# Side-chain swaps in an antibody Fv against a bacterial HTH cro/C1-type domain-containing protein

Target sequence: MKLNEAVSKRLSELLDERNMTQYQLYMKSGVPKSTIGNIINCSYDSVKLRIIHEMCQGLGIGIDTFFASPLFKEDNLEP

Starting Fv (VH and VL): VH: QVQLVQSGAEVKKPGSSVKVSCKASGGIFSDYPIHWVRQAPGQGLEWIGRILLVYGALNYNQKFKGRATITADKSTSTAYMELSSLRSEDTAVYYCARPSETHRTAMAYWGQGTLVTVSS VL: QIQLTQSPSSLSASVGDRVTITCSASSSVILLYWYQQKPGKAPKAWIYYASILVSGVPSRFSGSGSGTDYTLTISSLQPEDFATYYCQQKSNGLYTFGGGTKVEIK

Structure prediction before any mutation:
């Protein structure tokens, strides 16, 4: 899968684990709802590392935990 | 090794209630959601709900809201699903399921199933 | 609530055939999974995240798709692949299974 798709799936997974909505993530992280929605829907091919870090702060996790997933194994990602 | 062991089969009359237990072993019980899924004879899988112990949250399929009650006891590592106002259509095998450590939204571990028969 | 429609509901195929099962969602989904179930047994997780095989799943299985349309493909059907396959999604804390596709060996 593409890297932006992996980020979308990981974010969706982390929100579900926390029973957290995209609106609640906006409130906790300060990342605009439209930006979160664009990441979830893969509206762009890339996601800024700063935005991922801010979302992690709102999720209460380290950025290392965000990437601790089989989704990011090299064999599962497109070039 | 993660195992989910369920209570035995039950035969119930219409209008009564049933409470199925699911004892988990292997891993930290409170770290993972427990899901309940049923399957009527010859039919597909139907999600009932889940309990998120870490966050104290419950999610139910709308179809079962008001009839299904999911609880857990951390001291015995046991989850429960109670279904009230039973009808013949509730005859099914009831499963508990839990995600793996790495794929926390998929149901990797399943109990053996509990047959609940509702007959008059 | 999102509905998942699997097609076909059942099929019969010969050993060595290529088999394709579809799962269509009523609206776009992000997290989609596949399960295999044999008669009298609990389901087994089979494919994670639409396309990532569970450890131990034979490489003849593959999954693909995004948005509303997903497929499970068996490149060369084997006798042990006779089972019912379910797709499953989650969104907004709610989980939905497809109706299942029963694969029978001729």
């Amino acid at each position: 899968m593409k890297l932006n798709e992996a980020v979308s799936k990981r974010l969706s997974e982390l929100l579900d684990e926390r029973n957290m909505t995209q609106y609640q993530l906006y409130m906790k992280s300060g990342v605009p709802k439209s930006t979160i929605g664009n990441i979830i829907n893969c509206s762009y091919d890339s996601v800024k590392l700063r935005i991922i870090h801010e979302m992690c702060q709102g999720l209460g996790i380290g950025i290392d935990t965000f990437f601790a997933s089989p989704l990011f194994k090299e064999d599962n990602l497109e070039p | 090794q993660v195992q989910l062991v369920q209570s035995g089969a039950e035969v119930k009359k219409p209008g009564s209630s049933v409470k199925v237990s699911c004892k988990a072993s292997g891993g930290i019980f409170s770290d993972y959601p427990i899901h309940w899924v049923r399957q009527a004879p010859g039919q597909g899988l139907e999600w009932i709900g889940r309990i998120l112990l870490v966050y104290g949250a419950l999610n139910y399929n709308q179809k079962f809201k008001g009839r299904a009650t999911i609880t857990a006891d951390k001291s015995t590592s046991t989850a429960y699903m109670e279904l009230s106002s039973l009808r013949s259509e509730d005859t099914a095998v009831y499963y508990c399921a839990r995600p793996s450590e790495t794929h926390r939204t998929a149901m990797a571990y399943w109990g053996q199933g509990t047959l609940v028969t509702v007959s008059s | 609530q999102i509905q998942l429609t699997q097609s076909p509901s059942s099929l019969s195929a010969s050993v060595g055939d290529r088999v394709t099962i579809t799962c269509s969602a009523s609206s776009s989904v992000i997290l989609l999974y596949w399960y295999q179930q044999k008669p009298g047994k609990a389901p087994k997780a089979w494919i994670y995240y639409a396309s990532i095989l569970v450890s131990g799943v034979p490489s003849r299985f593959s999954g693909s798709g995004s948005g509303t349309d997903y497929t499970l493909t068996i490149s060369s059907l084997q006798p042990e692949d006779f089972a019912t396959y379910y797709c499953q999604q989650k969104s907004n804390g709610l989980y939905t299974f497809g109706g299942g596709t029963k694969v029978e060996i001729k």

## The site

The Fv lay against a helical stretch of the HTH cro/C1-type domain-containing protein, from K9 to R18, and reached the adjoining N19 and a patch around P70 and L71. Binder residues are marked VH or VL, and unmarked residues belong to the target. Numbering is sequential along each chain and follows no antibody scheme. All structures and outcomes were computed, and none was measured experimentally.

Each step was made on the best design so far, the incumbent, and compared with it.

## CDR-L2 and the surface around L71

Step 1 swapped Y to W at VL position 49. The predicted effect on binding was strongly negative. VL Y49 had rested against K9, E13 and L71 and hydrogen-bonded to E13, whereas the variant could not be placed reliably on the target. The larger indole may not have fitted there.

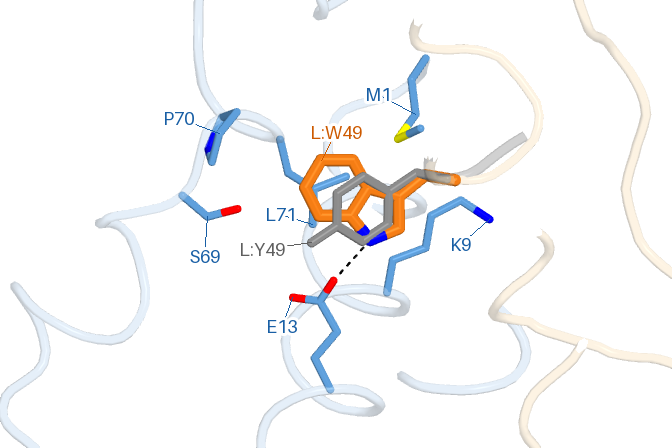
Y to W at VL position 49 near K9, E13 and L71, with the old side chain in gray, the new one in orange and target residues in blue. These views use one predicted model apiece and draw its polar contacts as dashes; the text goes by what most predictions agree on, which may be fewer bonds.

Step 2 swapped I to Q at VL position 52. The result was much poorer predicted binding. VL I52 had contacted M1, L71 and N76, and no dependable complex emerged with glutamine. A polar amide was probably a poor match for this largely nonpolar patch.

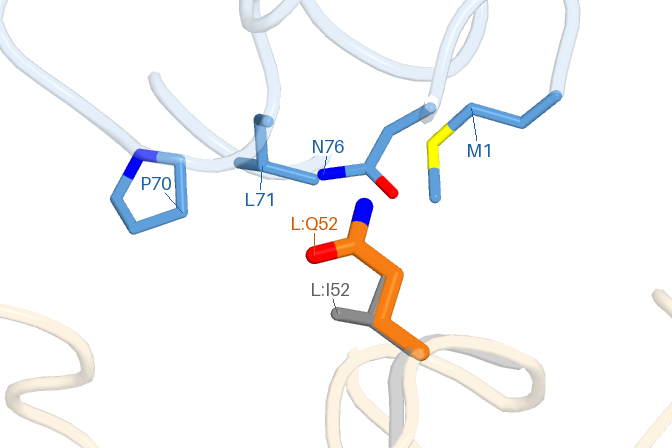
I to Q at VL position 52, overlaid on the earlier design's pose, with M1, P70, L71 and N76.

Step 3 swapped Y to I at VL position 49. The variant was classed as neutral for predicted affinity, and the starting design remained the incumbent. Isoleucine kept the contacts with K9 and L71 but lost those with E13. New hydrogen bonds to E13 from VH T105 and VL Y48 may have compensated.

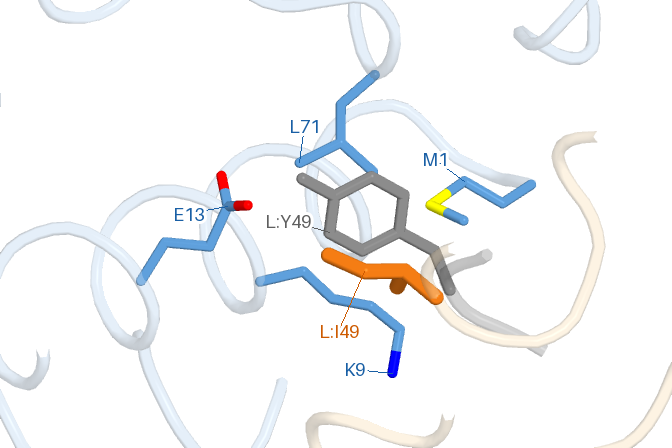
Y to I at VL position 49, with M1, K9, E13 and L71.

## The VH loops at R18 and P70

Step 4 swapped Y to R at VH position 55. Predicted binding went down sharply. VH Y55 had lain against R18, and the variant had no well-defined binding mode. Setting one arginine beside another plausibly replaced favorable packing with charge repulsion.

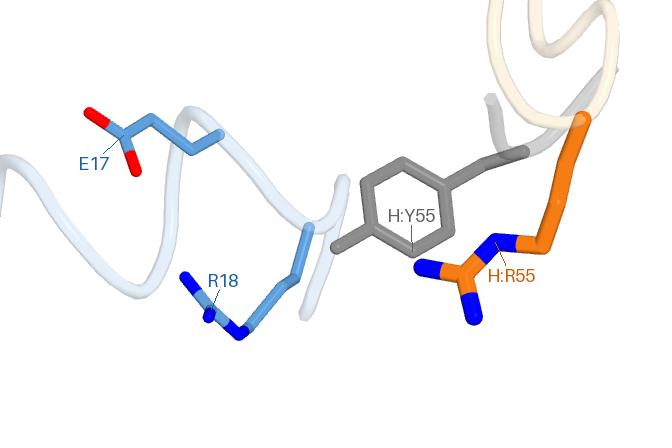
Y to R at VH position 55, with E17 and R18.

Step 5 swapped H to R at VH position 103. The effect on computed binding was strongly negative. VH H103 had sat against P70, but with arginine the placement of the Fv became uncertain. A long, charged side chain may have been ill suited to the small nonpolar proline ring.

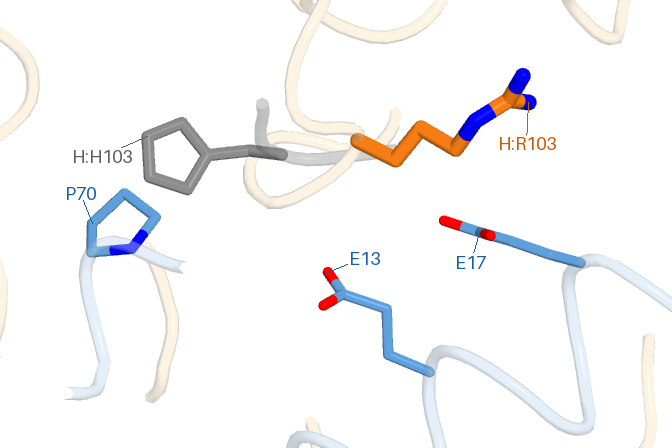
H to R at VH position 103, overlaid on the earlier design's pose, with E13, E17 and P70.

## The helix face from K9 to D16

Step 6 swapped G to Y at VL position 93. On balance, predicted binding was unaffected, and the swap was not kept. Glycine had only grazed D16, while tyrosine reached N19, M20 and T21 and hydrogen-bonded to the backbone of the last two. VL I30 meanwhile lost its contact with S12, which may have offset part of the gain.

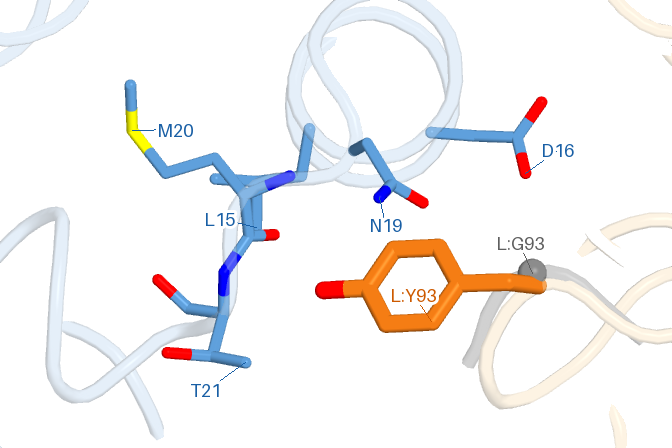
G to Y at VL position 93, with D16, N19, M20 and T21.

Step 7 combined T to K at VH position 105 with I to S at VL position 30. The pair was predicted to be strongly affinity-reducing. VH T105 had contacted E13, and VL I30 had covered K9, S12 and I40, with a backbone hydrogen bond to K9. The variant gave no reliable complex. Lysine may have crowded the helix and serine may have removed useful packing, but this step did not separate the two.

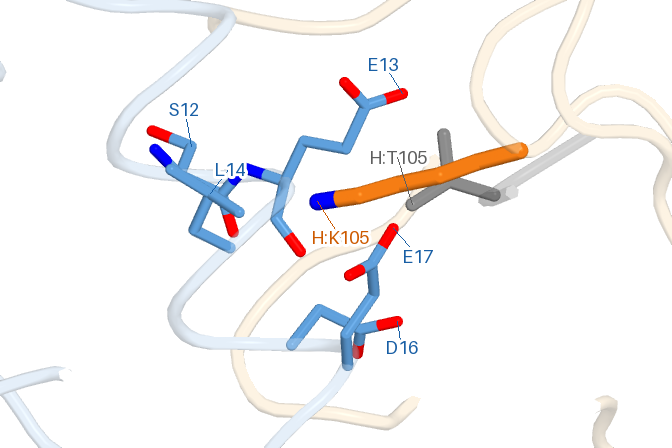
T to K at VH position 105, overlaid on the earlier design's pose, with S12, E13, D16 and E17.

Step 8 combined R to Y at VH position 50 with L to W at VL position 31. Modelled binding fell steeply. VH R50 had formed a salt bridge with D16 and a hydrogen bond to its backbone, while VL L31 had fitted against K9, S12 and E13. The new arrangement was too uncertain to interpret, so the lost arginine contacts, the bulk of tryptophan or both could have been responsible.

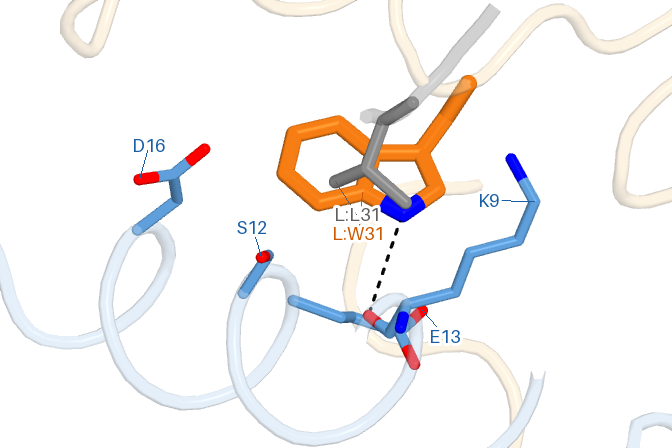
L to W at VL position 31, with K9, S12, E13 and D16.

Step 9 swapped K to H at VL position 90. The predicted effect on binding was strongly positive, and the variant became the incumbent. Histidine stayed against D16 but gave up the salt bridge that lysine had made, so the contacts alone did not explain the gain. With VH R50 already paired to D16, a second positive charge may have cost more to remove from water than it returned.

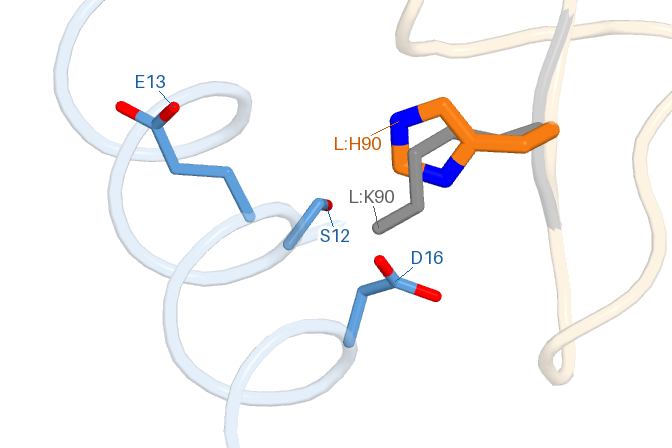
K to H at VL position 90, with S12, E13 and D16.

## The acidic residues E13, D16 and E17

Step 10 combined H to Y at VH position 103 with R to T at VH position 104. The net result was much poorer predicted binding. Tyrosine lost the P70 contact and found no stable replacement. VH R104 had packed and formed a salt bridge with E17, whereas threonine only brushed E13 and E17. Elsewhere, VL G93 gained a backbone hydrogen bond to D16, but VH T105 lost contact with D16 and VL I52 with M1. Either swap could have contributed to the decline.

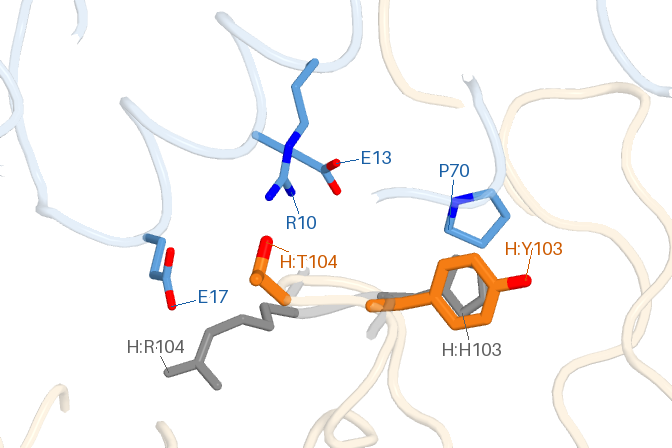
H to Y at VH position 103 and R to T at VH position 104, with R10, E13, E17 and P70.

Step 11 combined P to A at VH position 33 with H to V at VL position 90. The pair was classed as enhancing predicted affinity, and both swaps entered the incumbent. Neither residue at VH position 33 touched the target consistently, and valine contacted D16 as histidine had. The contacts changed elsewhere: VH L52 shifted from N19 to E17, VH Y55 hydrogen-bonded to R18, and VH R104 gained a backbone hydrogen bond to E13. The loops may have settled more favorably, although neither swap could be credited alone.

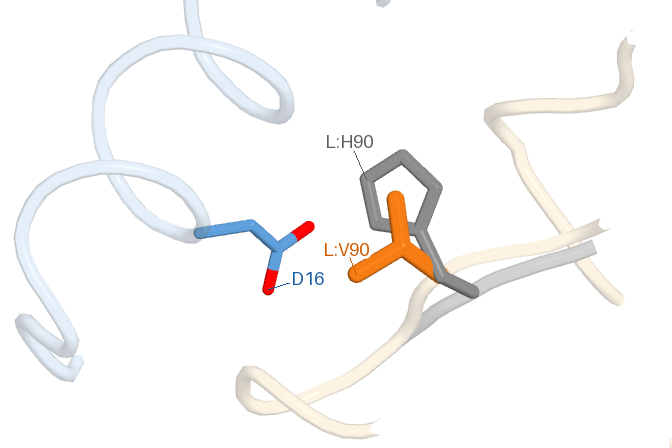
H to V at VL position 90, with D16.

Step 12 combined Y to I at VL position 49 with S to Y at VL position 91. Expected binding dropped substantially. Isoleucine still touched K9, E13 and L71 but lacked the hydrogen bond to E13, and tyrosine, like serine, hardly reached D16. VH R104 lost both its packing and its backbone hydrogen bond with E13. The neutral result of step 3 cast suspicion on VL Y91, but the incumbent had since changed, and the replacement bonds to E13 seen then were not gained here.

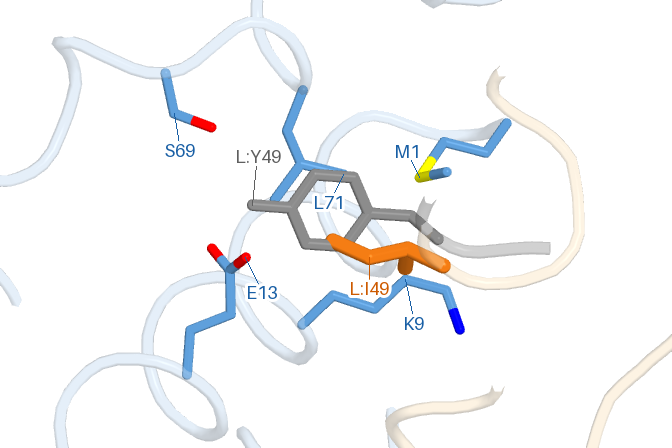
Y to I at VL position 49, with K9, E13, S69 and L71.

Step 13 swapped T to K at VH position 105 alone. Its effect on predicted binding was strongly negative. Threonine had nestled against E13 and E17, and lysine yielded no trustworthy complex despite its complementary charge. Space probably mattered more than charge here, and this swap might also have sufficed for the decline in step 7.

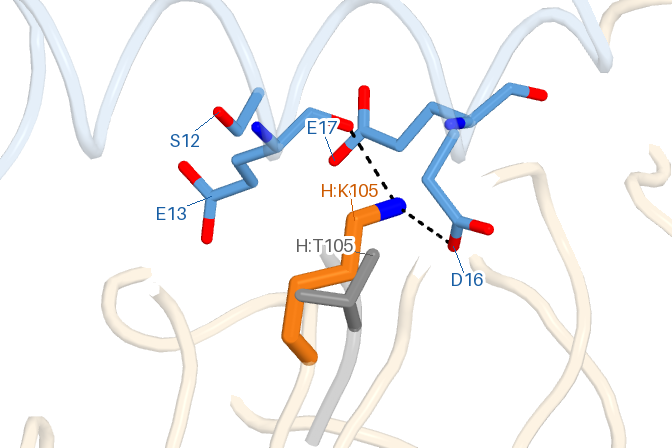
T to K at VH position 105, with S12, E13, D16 and E17.

## The P70 and L71 patch

Step 14 swapped I to L at VL position 52. Overall, computed binding was about the same. Leucine retained L71 and N76 but no longer touched M1, which suggested that the M1 contact was dispensable.

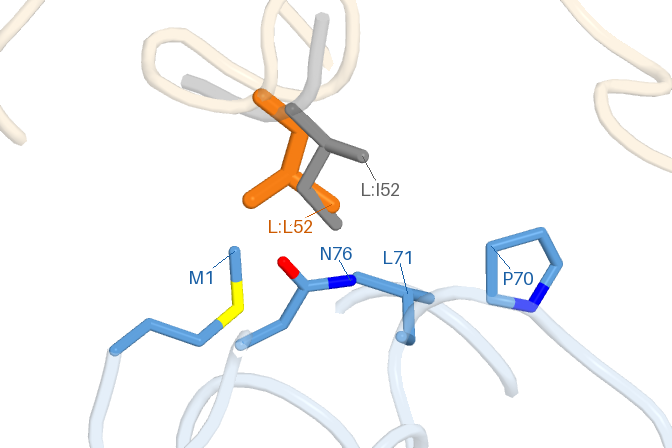
I to L at VL position 52, with M1, P70, L71 and N76.

Step 15 swapped I to M at VL position 52. The variant was predicted to be affinity-neutral. Methionine kept M1, L71 and N76 and also reached P70. Its flexible nonpolar chain apparently served as well as isoleucine, with no evident benefit from the extra reach.

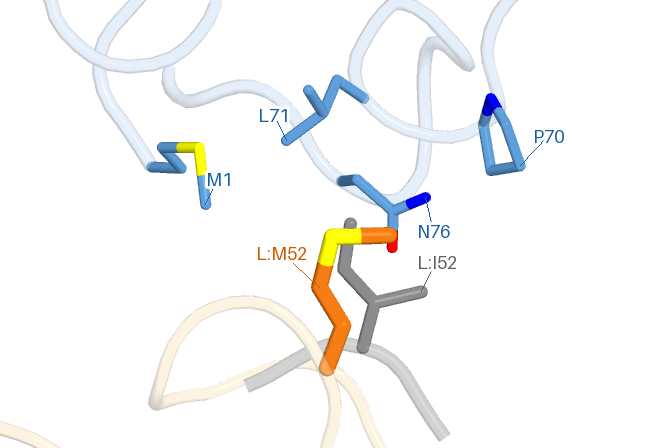
I to M at VL position 52, with M1, P70, L71 and N76.

Step 16 swapped I to F at VL position 52. Predicted binding stayed roughly level, and the incumbent kept isoleucine. Phenylalanine preserved the contacts with M1, L71 and N76. VH R50 gained packing against D16, while VH H103 lost P70 and VH R104 lost its contacts with E13. Taken with steps 2, 14 and 15, this suggested that hydrophobicity mattered more than exact shape at this position.

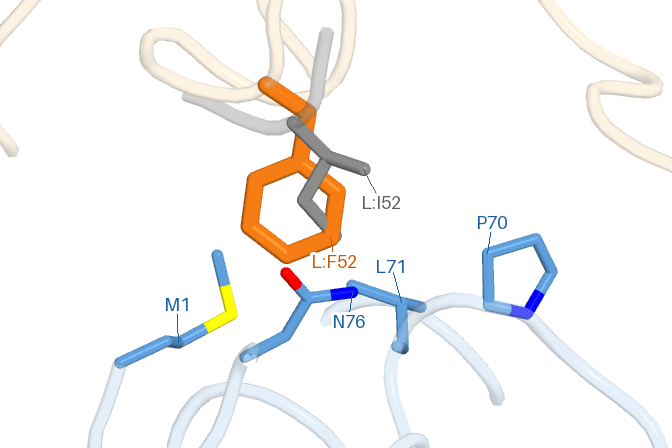
I to F at VL position 52, with M1, P70, L71 and N76.

Step 17 swapped H to V at VH position 103. The predicted effect on binding was positive, and the swap was kept. Valine lay against P70, as histidine had. In addition, VH T102 now touched A68, VH T105 made a backbone hydrogen bond to E13, and VL Y49 hydrogen-bonded to S69. A compact nonpolar side chain may have let CDR-H3 sit closer, consistent with the poor predictions for the variants carrying the larger arginine or tyrosine.

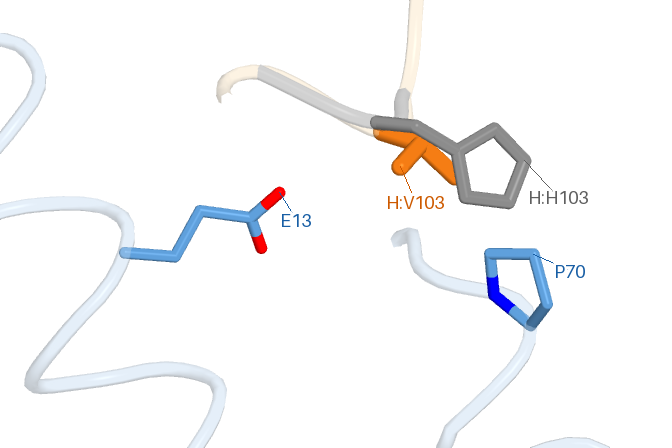
H to V at VH position 103, with E13 and P70.

## The interface as a whole

The step 17 design ranked best overall, far above the start in predicted binding, and its interface was modelled with confidence. It carried P to A at VH position 33, H to V at VH position 103 and, by way of histidine, K to V at VL position 90.

Final Fv: VH: QVQLVQSGAEVKKPGSSVKVSCKASGGIFSDYAIHWVRQAPGQGLEWIGRILLVYGALNYNQKFKGRATITADKSTSTAYMELSSLRSEDTAVYYCARPSETVRTAMAYWGQGTLVTVSS VL: QIQLTQSPSSLSASVGDRVTITCSASSSVILLYWYQQKPGKAPKAWIYYASILVSGVPSRFSGSGSGTDYTLTISSLQPEDFATYYCQQVSNGLYTFGGGTKVEIK

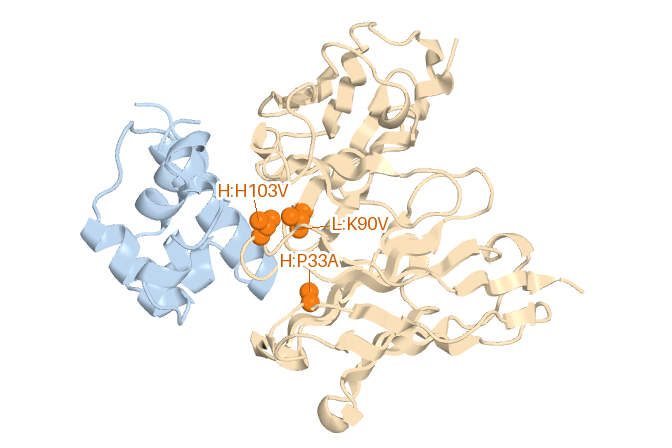
The whole final complex, with the target in pale blue, the binder in pale orange and the side chains that differ from the start as orange spheres.

Along the helix, the predictions favored close packing supported by well-placed polar bonds. Aliphatic VL I30 and VL L31 covered K9 and S12, VL Y49 packed and hydrogen-bonded at E13, and VH Y55 did the same at R18. VH R104 paired with E17, and VH R50 hydrogen-bonded to N19 and the backbone of D16 and E17. Small threonine was preferred at VH position 105, and histidine or valine over lysine at VL position 90. At P70 and L71, the predictions favored nonpolar side chains: compact valine at VH position 103, and isoleucine, leucine, methionine or phenylalanine at VL position 52.

They argued against adding positive charge merely because the helix carried acidic residues. The single changes to avoid were lysine at VH position 105 or VL position 90, arginine at VH position 55 or 103, glutamine at VL position 52 and tryptophan at VL position 49. Replacing VH R50, VH R104, VL I30 or VL L31 was also disfavored, though that evidence came only from paired swaps.